# Redesigning a nanobody against a dinitrogenase iron-molybdenum cofactor biosynthesis protein

Target, a dinitrogenase iron-molybdenum cofactor biosynthesis protein from Thermodesulfobacteriota (possibly one domain of it): MTRKTIAVPSMHPGGLDAMRAGHFGHCDVFTLVSVENNEIKDITIVENPPHTQGGCIGPVNTLYSNGAHALIVGGIGMRPLMGFRQYGIDVYYGPQGETVREVVDLLLRGELELIGDHQVCGGGGRMM
Starting nanobody, 118 residues: QVQLQESGGGLVQPGGSLRLSCAASGSVSGISEMGWYRQVPGKERELVATIRLFGLIIFADSARGRFTISRGNAKNTVYLQMNNLKPEDTAVYYCWSGLPGRIFADTWGQGTQVTVSS

Computed backbone of the complex, before any changes:
Amino acid sequence: MTRKTIAVPSMHPGGLDAMRAGHFGHCDVFTLVSVENNEIKDITIVENPPHTQGGCIGPVNTLYSNGAHALIVGGIGMRPLMGFRQYGIDVYYGPQGETVREVVDLLLRGELELIGDHQVCGGGGRMM
Amino acid sequence: QVQLQESGGGLVQPGGSLRLSCAASGSVSGISEMGWYRQVPGKERELVATIRLFGLIIFADSARGRFTISRGNAKNTVYLQMNNLKPEDTAVYYCWSGLPGRIFADTWGQGTQVTVSS
């Protein structure tokens, strides 16, 4: 398995032990987790762009420019979802209450599913 | 399905150059990233370089400055220009493609041998 970068919207300060942000557009930072051969190799913390209002296109461009191959979210609106799809960045649904490490481990075990169009309005104040 | 076909490998003297080409065929409309890995017998495949849809390029440190990667006009072909080749560059070079929706599913070519020998 080749090296991949997994983005996880995170509460400050980010990192593997940080709690995930509940909504894509309202995170303090993104934790970018490098994985290879089914193992976590390193991390990078990227600031959520200061201009973003509720998870629009700015963060999509930022994550692409930082090499993200996938994103794990608890919720996402249709507009940013379409942006990720155009860049070829996969968007997975991750359950709430997990740390960054825990949801990345779930992804590595194949336990998360890609978000479908019908899931974009799926929970608790998340953007469509 | 996507099929990848490499060409351009061969025997070259140290300090020489080779250009590898890879053509993708089949269901190519979903290809988001293409590139090259290499493998010395008994070792794991290692990254050489990749290029993404909008031109983001990643090089291994060993390739930086000596190799360049580009995509063809139709974006279903990738080229690796290898300059100043060294004996440690001897390996099988594999074309590689990443697909959206299958982040951990890699597509590989059959490989082309590059031998750098005096």

Every structure and every outcome described here was computed; no binding was measured in a laboratory. Residues are numbered sequentially along each chain as shown, not by an antibody numbering scheme.

## The site and the starting interface

The nanobody sat across a surface built from several pieces of the target. On one side were Y64 and S65 in a helix, the G67-A68-H69 loop, and Y87 at a helix end beside the G88-I89 loop. On the other were the N-terminal residues M1 and T2, K4 in a strand, and the helix residues L107 and L108. A70, D90 and Y92, in strands, lay between.

In the starting model, CDR2 covered the tyrosines. Binder R52 packed on Y64, and its side chain hydrogen-bonded to the backbone of G67 and A68. F54 packed on Y64 and Y87, and L56 on Y64. CDR3 did the rest. I103 packed on K4, H69, A70 and Y92, F104 on M1, L107 and L108, and D106 formed a salt bridge with K4 and hydrogen bonds to T2. The backbone of G101 bonded to D90. From CDR1, E33 hydrogen-bonded to H69.

Each candidate below was built on the running best, which was replaced only when a candidate was predicted to bind better.

## R52F, F54I, L56T and G101I

This candidate made three changes in CDR2 and one in CDR3. Predicted affinity fell sharply, and the running best stayed as it was. The model could not settle on a pose, so the new contacts are unknown. At stake were R52's hold on the 67-68 loop, the packing of F54 and L56 on the tyrosines, and G101's backbone bond to D90. One likely factor is that phenylalanine at 52 cannot make arginine's side-chain hydrogen bonds, though four changes came together.

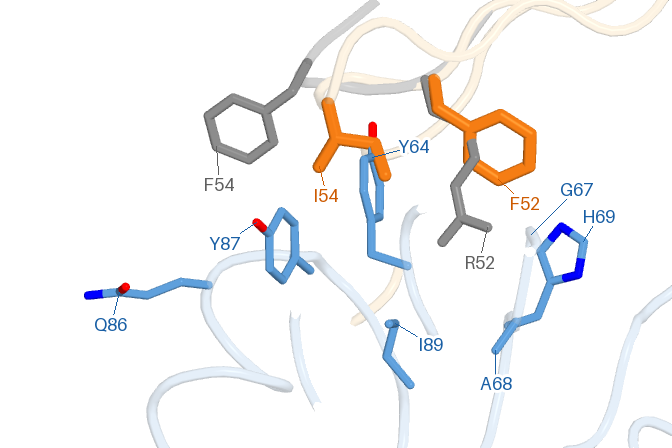
Close-up of R52F and F54I near target residues Y64, G67, A68 and Y87, with the variant laid onto the earlier design's pose; old side chains are gray, new ones orange and target residues blue. These views use one predicted model apiece and draw its polar contacts as dashes; the discussion ignores those that don't recur across predictions.

## P100N and I103T

Both changes fell in CDR3, and with them predicted affinity dropped steeply; the candidate was set aside. P100 had packed on G88, while I103 had filled the space over K4, H69, A70 and Y92. No reliable pose came back for the variant. Threonine is smaller and more polar than isoleucine, so it probably suited that packing less well, but the share owed to P100N cannot be separated.

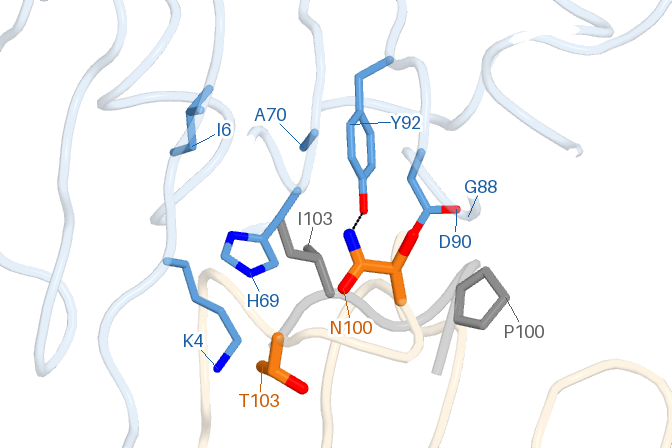
Close-up of I103T and P100N near target residues K4, H69, A70, G88 and Y92.

## G101N and I103T

Here I103T was paired with a different neighbor, G101N. Again there was a large fall in predicted affinity, and the running best was kept. G101 had met D90 through its backbone, and asparagine puts a side chain where glycine had none. That added bulk may have disturbed the close approach, but without a dependable pose this remains a guess, and I103T was again present.

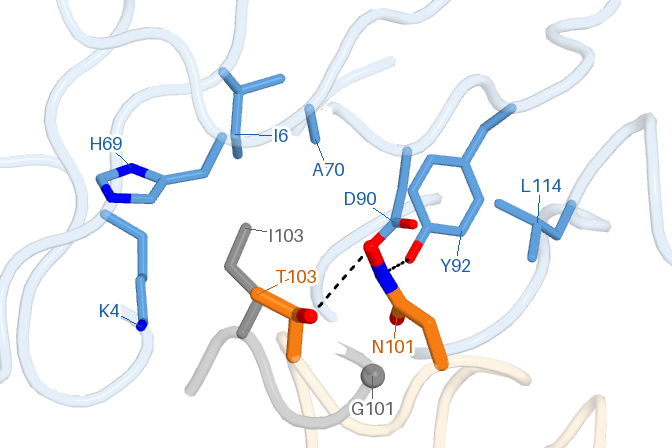
Close-up of I103T and G101N near target residues K4, H69, A70, D90 and Y92.

## R52F, G101D and D106P

R52F returned, now with two CDR3 changes. Predicted affinity fell far below that of the running best, which was retained. The original D106 carried a salt bridge to K4 and side-chain hydrogen bonds to T2. Proline has neither charge nor a polar side chain, so it could replace none of these, a plausible contributor to the loss. The modelled complex had no trustworthy arrangement, and the three effects cannot be told apart.

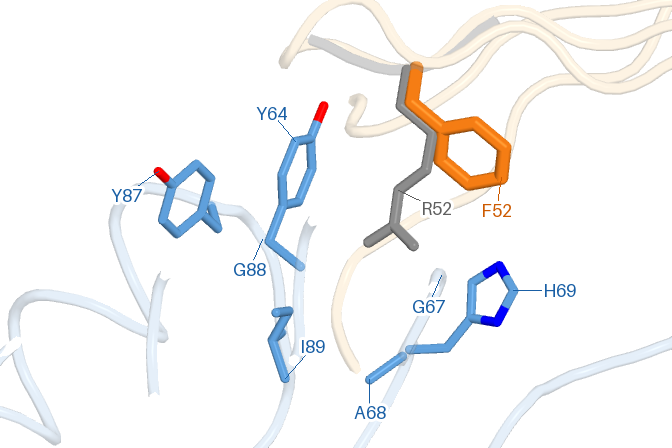
Close-up of R52F near target residues Y64, G67, A68 and H69, with the variant laid onto the earlier design's pose.

## G55P, P100A, G101S and F104S

One CDR2 glycine and three CDR3 positions changed together. The outcome was a sharp decline in predicted affinity, and nothing was carried forward. G55 had made only slight contact with Y64, whereas F104 had packed on M1, L107 and L108. Serine is small and polar, so it likely made a poor substitute for phenylalanine in that greasy pocket. The model gave no firm pose with which to weigh the other three changes.

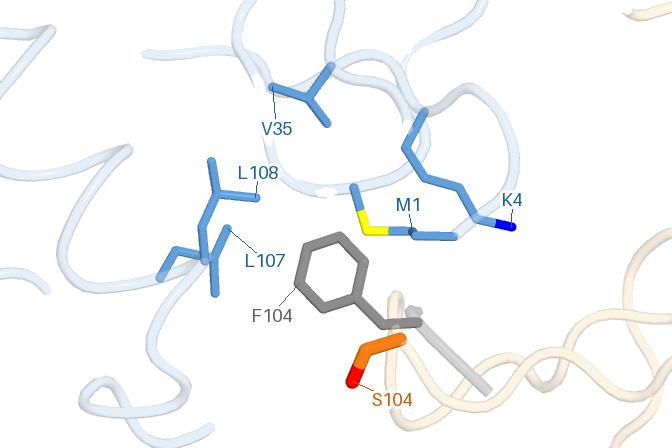
Close-up of F104S near target residues M1, K4, L107 and L108.

## R52L and F104G

This pair altered one anchor in each of two loops, and predicted affinity fell heavily. The running best did not change. Leucine at 52 could still offer a nonpolar surface to Y64 but no side-chain hydrogen bond to the 67-68 loop, and glycine at 104 left no side chain to meet M1, L107 and L108. Losing both kinds of contact would fit the fall, although the pose was too uncertain to show it.

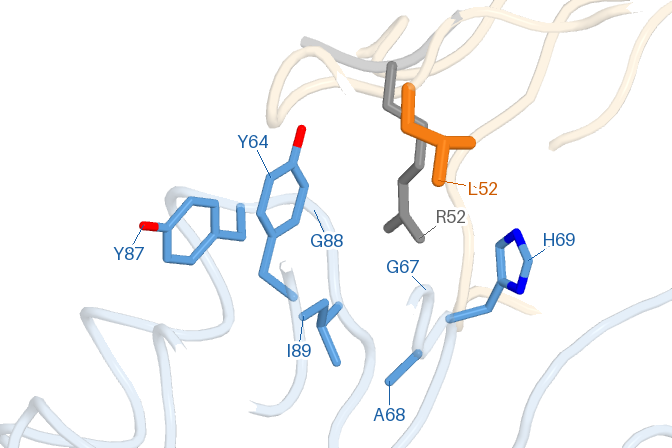
Close-up of R52L near target residues Y64, G67, A68 and H69, with the variant laid onto the earlier design's pose.

## E33R, F54Y, I103V and D106P

All three CDRs were touched by this candidate. Its predicted affinity was much lower, so the earlier design remained the base. F54Y and I103V were mild swaps, keeping an aromatic ring and a branched nonpolar side chain. E33R reversed the charge of a residue bonded to H69, and D106P removed the partner of K4. The losses of charge pairing seem the likelier culprits, but no settled pose was available to test that.

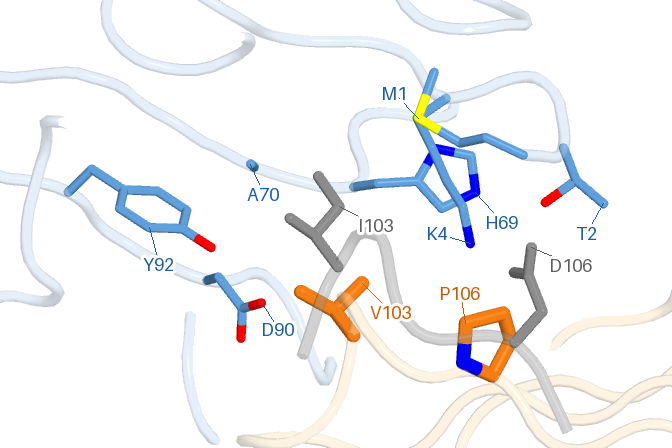
Close-up of I103V and D106P near target residues T2, K4, H69, A70 and Y92, with the variant laid onto the earlier design's pose.

## E33S and D106S

Two acidic residues became serines. Predicted affinity went down by a large margin, and the candidate was dropped. E33 had bonded to H69, and D106 to T2 and K4. Serine can still hydrogen-bond, but it is uncharged and cannot form a salt bridge with K4, which may account for part of the loss. The variant's placement on the target was unresolved.

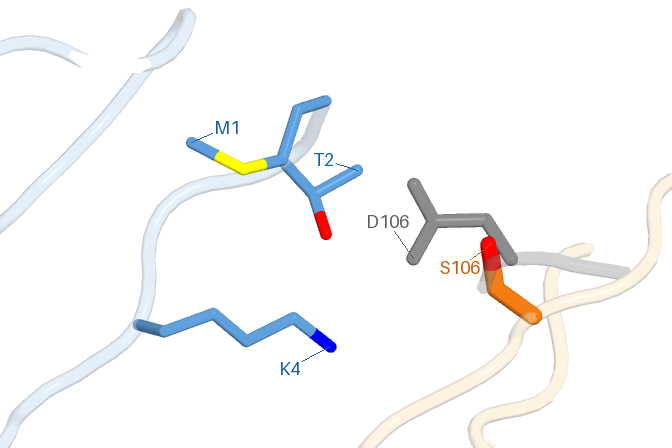
Close-up of D106S near target residues M1, T2 and K4, with the variant laid onto the earlier design's pose.

## G98R and I103L

Predicted affinity rose with this CDR3 pair, which became the new running best. G98 had made no steady contact. R98 packed on K4 and H69, and its side chain hydrogen-bonded to the backbone of G88. L103 kept every contact I103 had made, including the backbone bond to K4. The new arginine contacts are the likelier source of the gain, though the two changes were not tested apart.

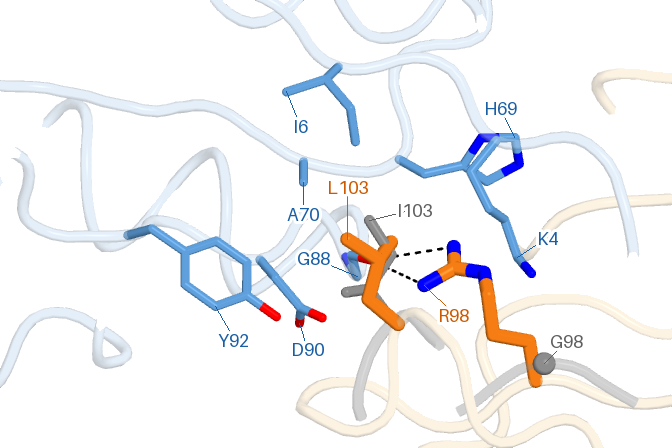
Close-up of I103L and G98R near target residues K4, H69, A70 and G88.

## P100A

A single change, and predicted affinity rose again; P100A was carried forward. In the running best, P100 had only grazed G88 and D90, and A100 did the same. The contacts therefore don't explain the improvement. Since nothing else was altered, the gain does belong to this change.

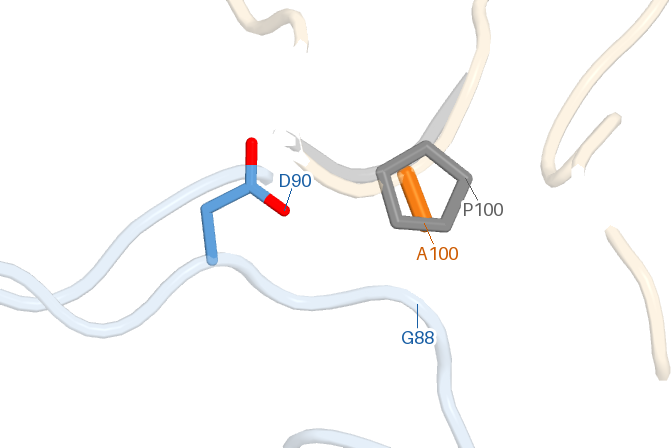
Close-up of P100A near target residues G88 and D90.

## R52K, W96R, R102K and D106N

With these four changes, predicted affinity fell a long way and the running best held. This time a pose could be read, and the binder had shifted. K52 left Y64 and the 67-68 loop to pack on Y87, R96 lost W96's packing on T2 and sat near the like-charged K4, and N106 made no steady contact. K102 mattered little by contact. F54 and L56 found new partners in R85 and Y87, but E33 lost H69. Replacing D106 with uncharged asparagine removed the salt bridge, a probable part of the loss.

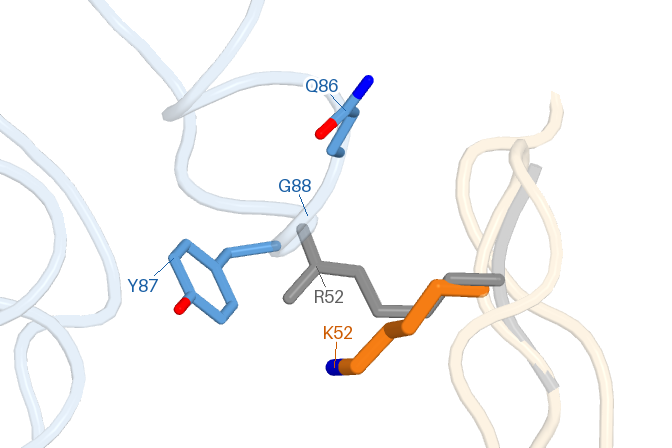
Close-up of R52K near target residues Q86, Y87 and G88, with the old binder laid onto the new pose.

## L53V, F54G and A105E

This set raised predicted affinity and became the running best. V53 gained a backbone bond to Y64 and packed on Y87. G54 gave up the phenylalanine's packing but kept its backbone bond to Y64, and G55 gained one as well. E105, like A105, made no steady contact. The smaller side chains may have let CDR2 lie closer to the helix, but the changes were not separated.

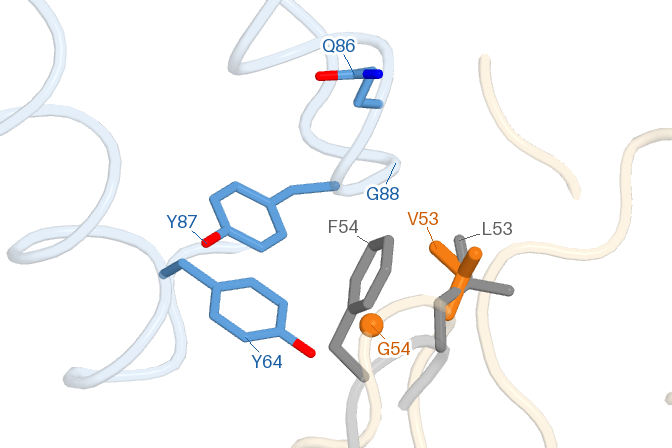
Close-up of L53V and F54G near target residues Y64, Q86, Y87 and G88.

## G30S, S32V, L56M and I58T

Two CDR1 and two CDR2 changes together lifted predicted affinity, and all four were kept. V32 packed on G88, which S32 had only brushed, and M56 held its backbone bond and its packing on Y64 while adding S65. Residues 30 and 58 made no steady contact before or after. E33 lost its bond to H69, so that bond was not essential to the gain. The added nonpolar contact from V32 and M56 is a reasonable explanation, not a proven one.

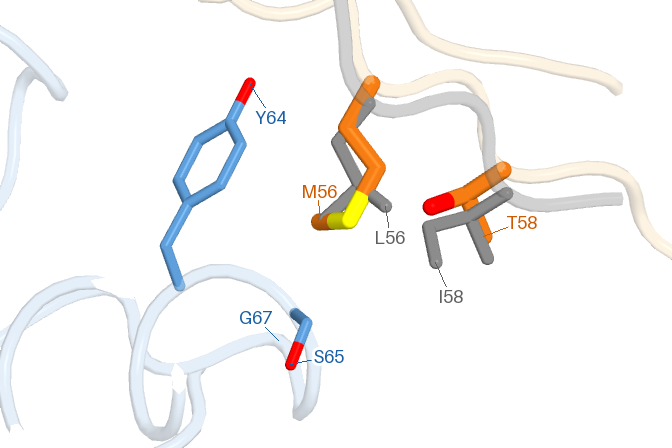
Close-up of L56M and I58T near target residues Y64, S65 and G67.

## V32L, W96F, R98Y and L99Q

Predicted affinity fell, less drastically than in the steepest drops, and these changes were not adopted. L32 still packed on G88, and F96 packed on T2 more firmly than W96 had. Y98 kept its packing on K4 and H69 but lost R98's hydrogen bond to the backbone of G88. Elsewhere E33 regained H69, while V53 lost Y87 and L103 lost H69. Those losses may have outweighed the gains; Q99, like L99, only skimmed D90.

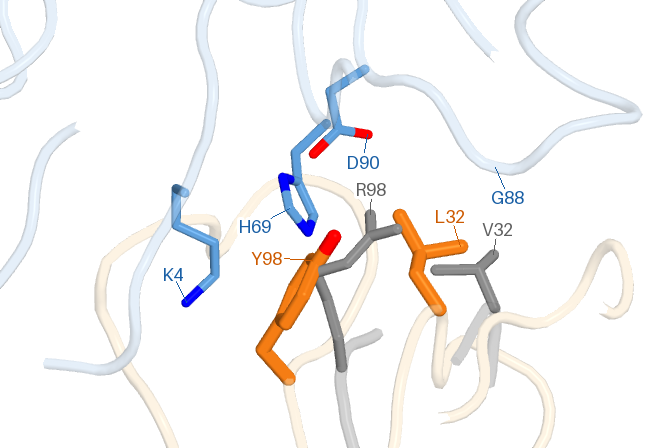
Close-up of R98Y and V32L near target residues K4, H69 and G88.

## G54A, M56V and L99I

Again predicted affinity slipped below the running best, which stood. A54 packed on Y64 and Y87 but gave up G54's backbone bond to Y64. V56 lost its own backbone bond and its contact with S65, G55 lost its bond too, and V53 came away from Y87. I99 made no steady contact. Valine is shorter than methionine, which fits the lost reach to S65, yet the combination hides each change's share.

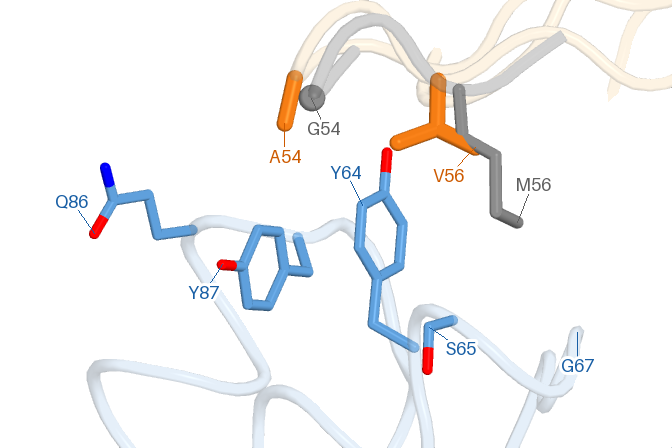
Close-up of M56V and G54A near target residues Y64, S65 and Y87.

## G55F, L103D and D106Y

One CDR2 and two CDR3 changes brought a severe fall in predicted affinity, and the running best was unchanged. G55 had bonded to Y64 through its backbone, L103 had packed on K4, H69 and A70, and D106 had paired with K4. Aspartate at 103 put a charge where a nonpolar side chain had packed, a likely penalty beside A70. No dependable pose was obtained.

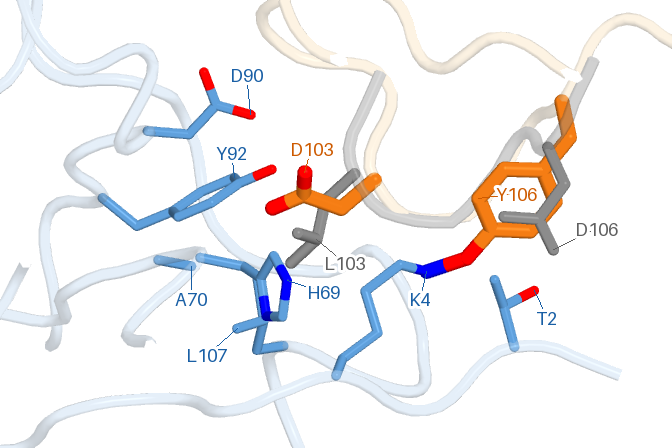
Close-up of L103D and D106Y near target residues T2, K4, H69 and A70.

## R98Q, L103Y, F104G and D106M

Four CDR3 contact residues changed at once, and predicted affinity collapsed relative to the running best, which was left in place. The originals had covered K4, H69, A70, M1, L107 and L108 and had bonded to T2 and the backbone of G88. Glycine at 104 offered no side chain to pack, and methionine at 106 no charge for K4; either could have contributed. The model found no convincing pose.

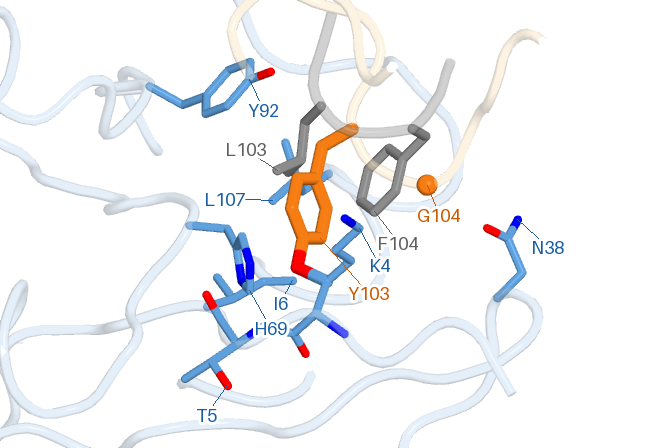
Close-up of L103Y and F104G near target residues K4, H69, Y92 and L107.

## The overall best design

The best design was the one that gained G30S, S32V, L56M and I58T, on top of G98R, I103L, P100A, L53V, F54G and A105E. Its predicted affinity was far above the starting nanobody's, and its modelled interface was confident.

Final design: QVQLQESGGGLVQPGGSLRLSCAASGSVSSIVEMGWYRQVPGKERELVATIRVGGMITFADSARGRFTISRGNAKNTVYLQMNNLKPEDTAVYYCWSRLAGRLFEDTWGQGTQVTVSS

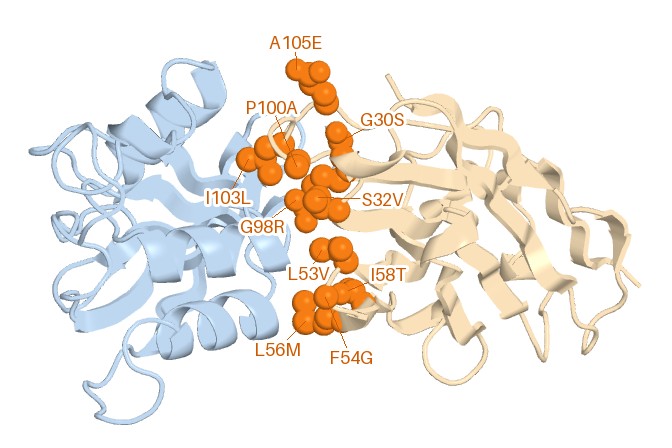
The whole final complex, with the target in pale blue, the binder in pale orange and the side chains that differ from the start as orange spheres.

## What this target wants from a binder

The predictions favor an aspartate at 106, facing K4 and T2. Proline, serine, asparagine, tyrosine and methionine all accompanied large falls, though always with other changes. They also favor arginine at 52, where phenylalanine, leucine and lysine did poorly in combination, and where the side chain can bond to the 67-68 loop backbone.

At 104 a large aromatic side chain suits M1, L107 and L108; serine and glycine came with steep losses. At 103 leucine looks best supported, while polar threonine, charged aspartate and bulky tyrosine are best avoided. Valine there was tried only beside harsher changes, so it remains open. Arginine at 98 appears useful for reaching K4, H69 and the backbone of G88.

In CDR2, the predictions favor a compact loop, with valine at 53 and glycines at 54 and 55 meeting Y64 through the backbone, and methionine at 56 reaching S65. Valine at 32 adds packing on G88. Glycine at 101 seems worth keeping near D90, since isoleucine, asparagine, aspartate and serine all appeared in candidates that fell sharply. Alanine at 100 is the one preference shown by a change made alone, and its cause is unclear. The rest are inferences from combined changes, best tested one at a time.